Shaping a nanobody against ribosomal protein bS6

A protein face that mixes greasy side chains with charged ones poses a chemical problem: a binder has to cover the nonpolar surface without stranding a charge away from water. The site on bS6, a protein of the bacterial small ribosomal subunit, is such a face, built of strands and adjoining loops.

Target sequence: MNRKYDVVSILRPSLDESAIDVIHKEISEVIKSNDGEITEQGVWQKRKFAYQVEGLKEGIYTITTFEGPSNIPSEIDRVLKISDDVIRHKVLKVES

Starting nanobody: EVQLVESGGGLVQAGGSLRLSCVASGITQPPGFMAWYRQPPGNERDWVATILGDRTKYADSVKGRFTVSRDNAKNTLYLQMNSLEPEDTATYYCWDFAGDIWGQGTLVTVSS

All structures and outcomes here are computed, and none has been tested in the laboratory. Residues are numbered sequentially along each chain, not by an antibody scheme. Every replacement is in the binder, and each mutant is built on and compared with the reference, the best design so far.

Q: What does p.Phe33Ile do in CDR1?

A: The mutant ranks about level with the reference. Phenylalanine packs against target Val8 and Leu92, while isoleucine keeps Val8 and trades Leu92 for Tyr61. One hydrophobic side chain apparently stands in for another.

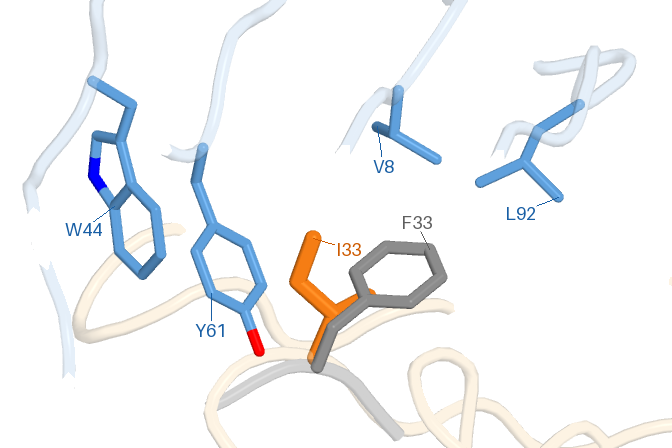
p.Phe33Ile near target Val8, Tyr61 and Leu92, with the old side chain gray, the new one orange and the target blue. The close-ups each come from a single predicted structure, whose polar contacts are dashed; only those that persist from model to model count as bonds in the text.

Q: How do p.Phe97Ile and p.Gly99Arg fare together in CDR3?

A: They rank far lower, and no reliable binding arrangement is predicted. In the reference, Phe97 lies against target Val8, Ile10, Tyr61, Arg88, His89 and Lys90, and the Gly99 backbone hydrogen-bonds to target Tyr51. Losing the ring or crowding the glycine's position could each be responsible.

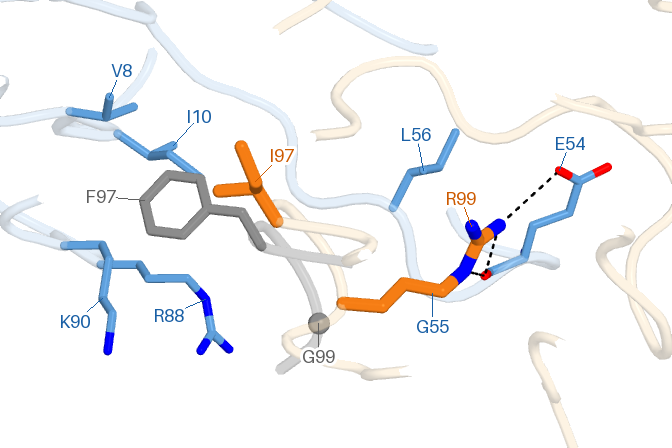
p.Phe97Ile and p.Gly99Arg with target Val8, Ile10, Arg88 and Lys90.

Q: What about p.Gly26Lys in CDR1?

A: The ranking hardly moves. Glycine only grazes target Ala50, and lysine finds no lasting partner, so its charge probably stays in water.

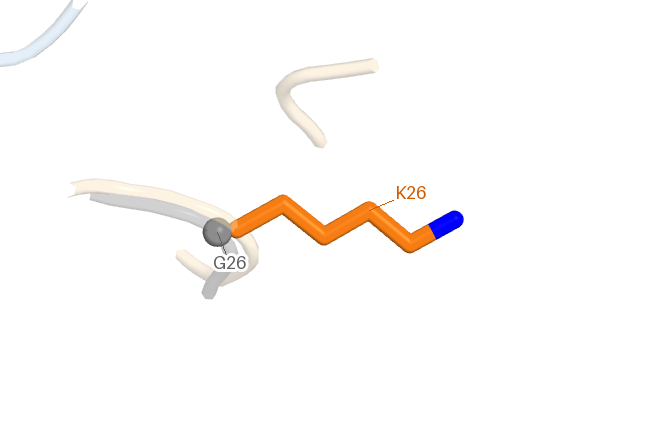
p.Gly26Lys, with no target residue close enough to draw.

Q: What happens when p.Phe33Ile in CDR1 accompanies p.Phe97Tyr in CDR3?

A: This mutant ranks far lower and has no dependable modelled fit. Since Ile33 alone is tolerated, suspicion falls on Tyr97. Its added hydroxyl may lack room or a partner where phenylalanine meets target Val8, Ile10 and Tyr61.

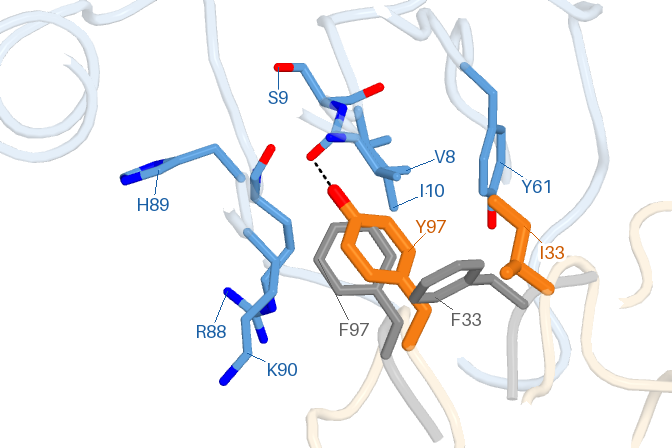
p.Phe97Tyr and p.Phe33Ile with target Val8, Ile10, Tyr61 and Arg88 to Lys90.

Q: How does CDR1 respond to p.Gln29Ala with p.Gly32Ala?

A: The pair ranks higher and becomes the reference. Ala29 gives up glutamine's hydrogen bonds to the backbone of target Lys48 and Phe49, and binder Asp96 stops packing on target Tyr51. However, Ala32 rests against target Trp44, Arg47 and Tyr61, where glycine only brushed the first two. The added methyl plausibly fills a gap, though neither replacement is tested alone.

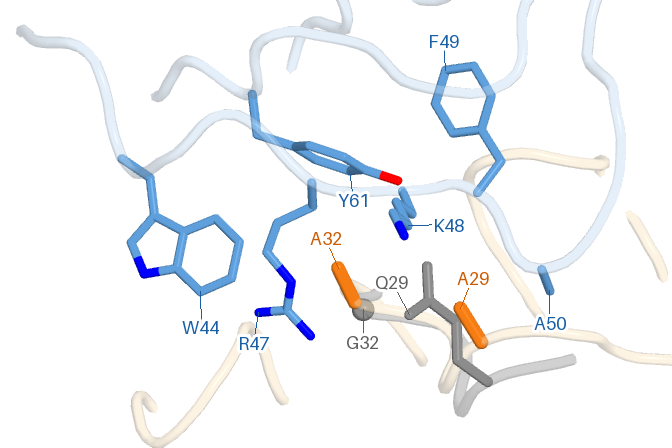
p.Gln29Ala and p.Gly32Ala with target Trp44, Arg47, Lys48, Phe49 and Tyr61.

Q: And p.Leu52Arg with p.Arg55Leu in CDR2?

A: The rank is essentially unchanged, so the reference stays. Arg52 keeps leucine's packing on target Trp44 and adds Ile63. Leu55 loses arginine's salt bridge to target Glu40 and finds nothing steady in return. Either that bridge is worth little or the changes offset each other.

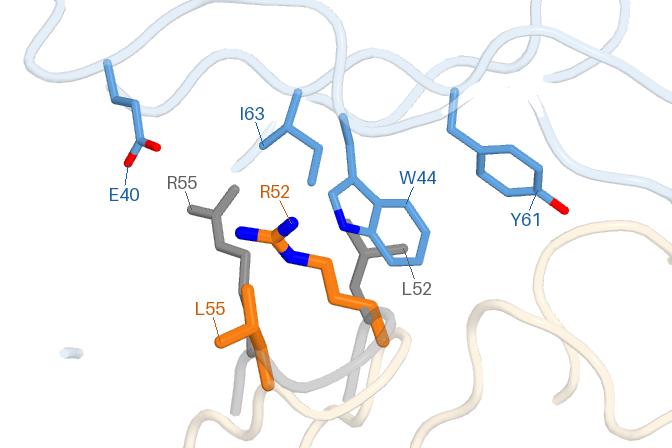
p.Leu52Arg and p.Arg55Leu with target Glu40, Trp44 and Ile63.

Q: What comes of p.Gly99Thr in CDR3?

A: It ranks lower. Glycine's backbone hydrogen bond to target Tyr51 disappears, leaving threonine in only glancing contact with target Tyr51 and Arg88. Binder Ile101 also loses its packing on that tyrosine. A branched side chain probably hinders the close approach that glycine allows.

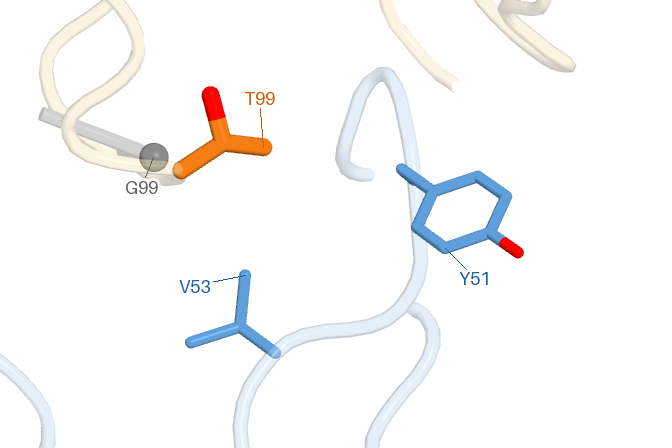
p.Gly99Thr beside target Tyr51 and Val53.

Q: What is the effect of p.Arg55Tyr in CDR2?

A: Ranking higher, this mutant takes over as the reference. The salt bridge to target Glu40 gives way to ring packing on target Val43 and Ile63. Binder Phe33 gains target Tyr61 and Ile63, and binder Leu52 also reaches Tyr61. Binder Ala32 leaves target Trp44, and a like-charge encounter between binder Asp60 and target Glu95 goes away. Covering nonpolar surface seems to be worth more here than the ion pair.

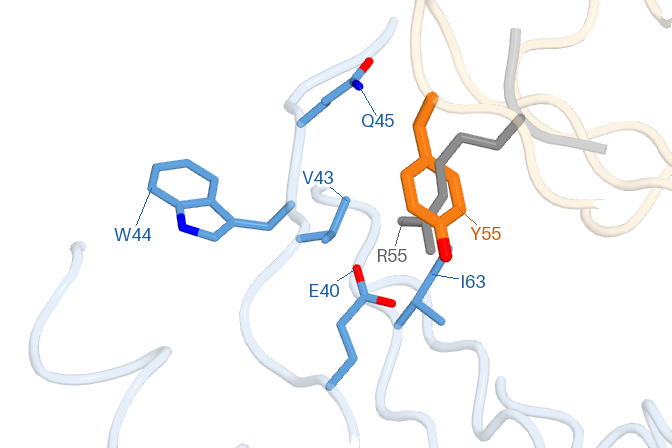
p.Arg55Tyr with target Glu40, Val43 and Ile63.

Q: Where does p.Pro30Glu in CDR1 leave the design?

A: At about the same rank, and it is not kept. Both side chains merely skim target Lys48 and Ala50. Binder framework residues Ala59 and Ser61 pick up contacts with target Ser96, to no evident benefit.

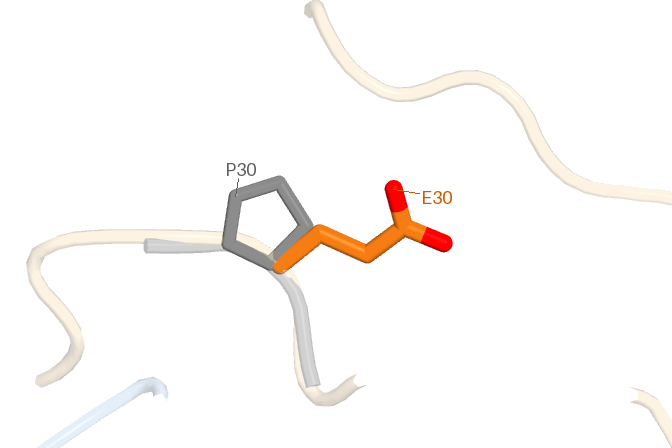
p.Pro30Glu, with no target residue within drawing range.

Q: What follows from p.Thr28Tyr in CDR1 plus p.Asp54His in CDR2?

A: The mutant ranks higher, and both replacements enter the reference. Tyr28 retains threonine's backbone-to-backbone hydrogen bond with target Ala50. It loses the other bond to that residue, but packs on target Ala50 and Tyr51 and hydrogen-bonds to the backbone of target Gln52. His54, like aspartate, scarcely reaches target Arg47. The contacts point to the tyrosine, although the pairing leaves the credit unsettled.

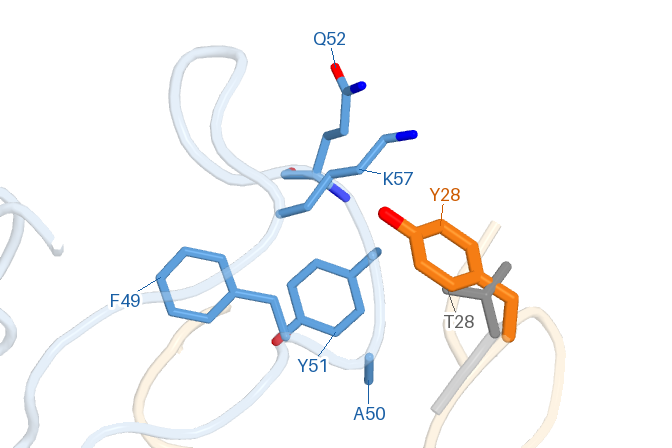
p.Thr28Tyr with target Ala50, Tyr51 and Gln52.

Q: How about p.Pro30Phe in CDR1 with p.Phe97Trp in CDR3?

A: The design ranks far lower, with no trustworthy predicted complex. Pro30 lies at the fringe, by target Lys48 and Ala50, whereas Phe97 is surrounded by target residues including Val8, Ile10 and Tyr61. Tryptophan may be too large for that space, but Phe30 could contribute too.

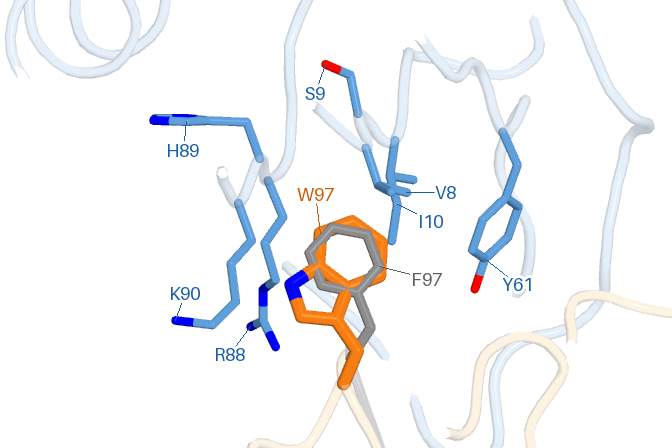
p.Phe97Trp among target Val8, Ile10, Tyr61 and Arg88 to Lys90.

Q: What do p.Leu52Arg and p.Lys57His do in CDR2?

A: Together they rank far lower. Lys57 forms a salt bridge with target Asp6 and a hydrogen bond with target Thr65, while histidine, shorter and mostly uncharged, holds neither. Arg52 packs on target Trp44 and Ile63, giving up leucine's contacts with Gln45 and Tyr61. Arginine was tolerated here in an earlier pairing, which hints that losing the lysine costs more.

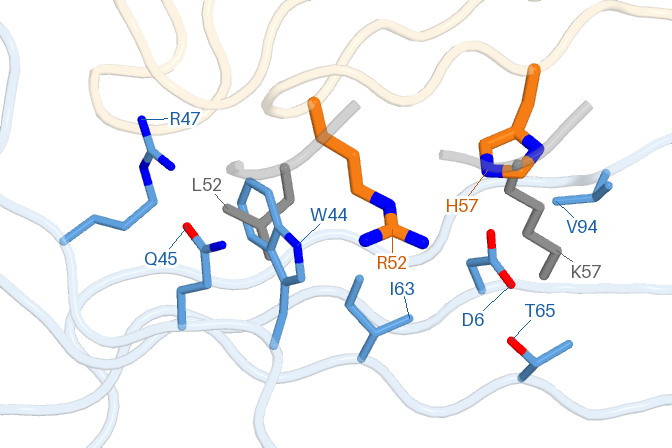
p.Leu52Arg and p.Lys57His with target Asp6, Trp44, Gln45, Ile63 and Thr65.

Q: What does p.Lys57Tyr do by itself in CDR2?

A: It ranks far lower. Tyrosine makes no stable contact, so the links to target Asp6 and Thr65 vanish, and binder Phe33 shifts from target Tyr61 and Ile63 toward Leu92. Lysine's charge and reach appear to help hold the surrounding packing in place.

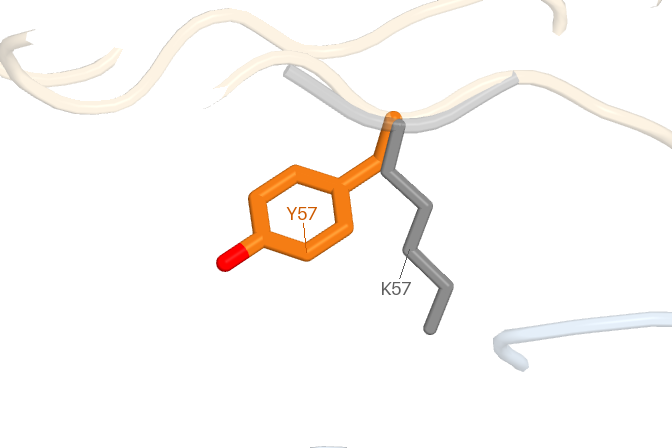
p.Lys57Tyr, with the old binder laid onto the new pose and no target residue near enough to draw.

Q: How does p.Pro30Glu in CDR1 fare on the present reference?

A: This time it ranks lower. Glutamate forms a salt bridge with target Arg47, where proline only skims Lys48 and Ala50. The contacts do not explain the drop, but the same replacement can evidently fare differently as the rest of the binder changes.

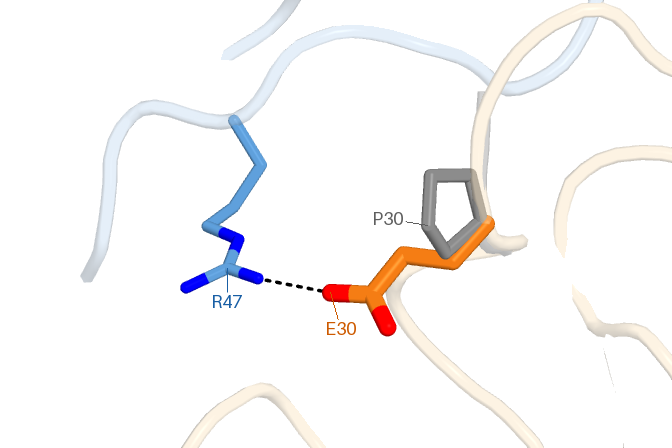
p.Pro30Glu beside target Arg47.

Q: What results from p.Phe33Asn in CDR1 with p.Gly53Tyr in CDR2?

A: A far lower rank, and no convincing modelled placement. Phe33 covers target Val8, Tyr61 and Ile63, a surface ill suited to polar asparagine. Gly53 sits just by target Gln45 and Arg47, where a ring might not fit. Either could be the cause.

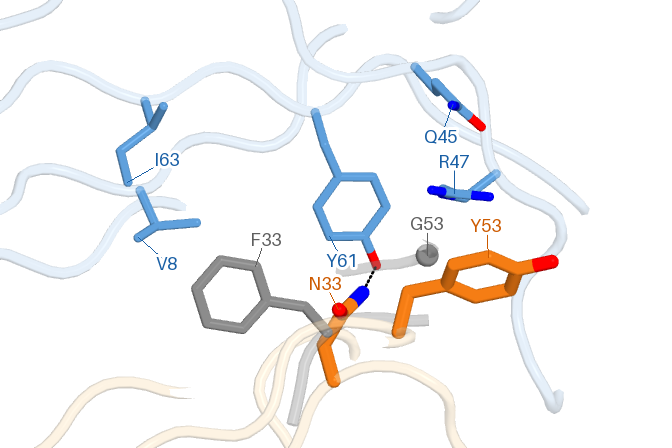
p.Phe33Asn and p.Gly53Tyr with target Val8, Gln45, Arg47, Tyr61 and Ile63.

Q: What if p.Pro31Leu in CDR1 joins p.Lys57Tyr in CDR2?

A: The combination ranks far lower. Leu31 keeps proline's packing on target Ala50 and adds Tyr51. Tyr57 now hydrogen-bonds to target Asp6, but the salt bridge and the bond to target Thr65 are gone, and binder Phe33 again leaves target Tyr61 and Ile63. A neutral hydroxyl seems a poor substitute for the positive charge.

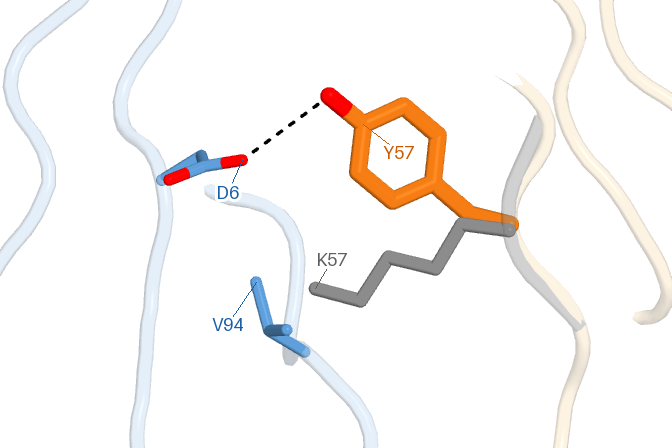
p.Lys57Tyr with target Asp6 and Val94, the old binder laid onto the new pose.

The best design carries p.Thr28Tyr, p.Gln29Ala, p.Gly32Ala, p.Asp54His and p.Arg55Tyr. It ranks far higher than the start, and its interface is predicted with confidence.

Final nanobody: EVQLVESGGGLVQAGGSLRLSCVASGIYAPPAFMAWYRQPPGNERDWVATILGHYTKYADSVKGRFTVSRDNAKNTLYLQMNSLEPEDTATYYCWDFAGDIWGQGTLVTVSS

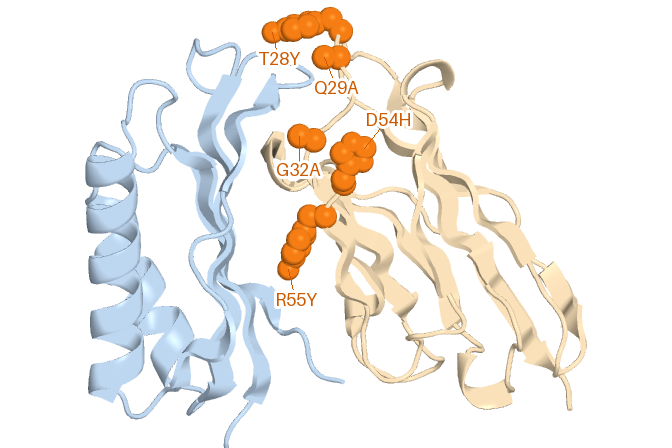
The final complex, target pale blue and binder pale orange, with side chains that differ from the start as orange spheres.

For this target, the predictions favor hydrophobic cover over the strands. That means phenylalanine at binder position 97 against target Val8, Ile10 and Tyr61, a nonpolar side chain at 33, and tyrosine at 55 over target Ile63. They also favor lysine at binder position 57, paired with target Asp6, and glycine at 99, close against target Tyr51. Binder Ala32, by target Arg47 and Tyr61, and binder Tyr28, along target Ala50 to Gln52, look useful, although each arrives with a second replacement.

The predictions argue against removing the charge at binder position 57, branching at 99, or altering Phe97, since every mutant that changes that ring ranks far lower, albeit always with another replacement present. Nor do they reward salt bridges for their own sake: the design ranks higher when tyrosine displaces the one to target Glu40, and lower when glutamate adds one to target Arg47.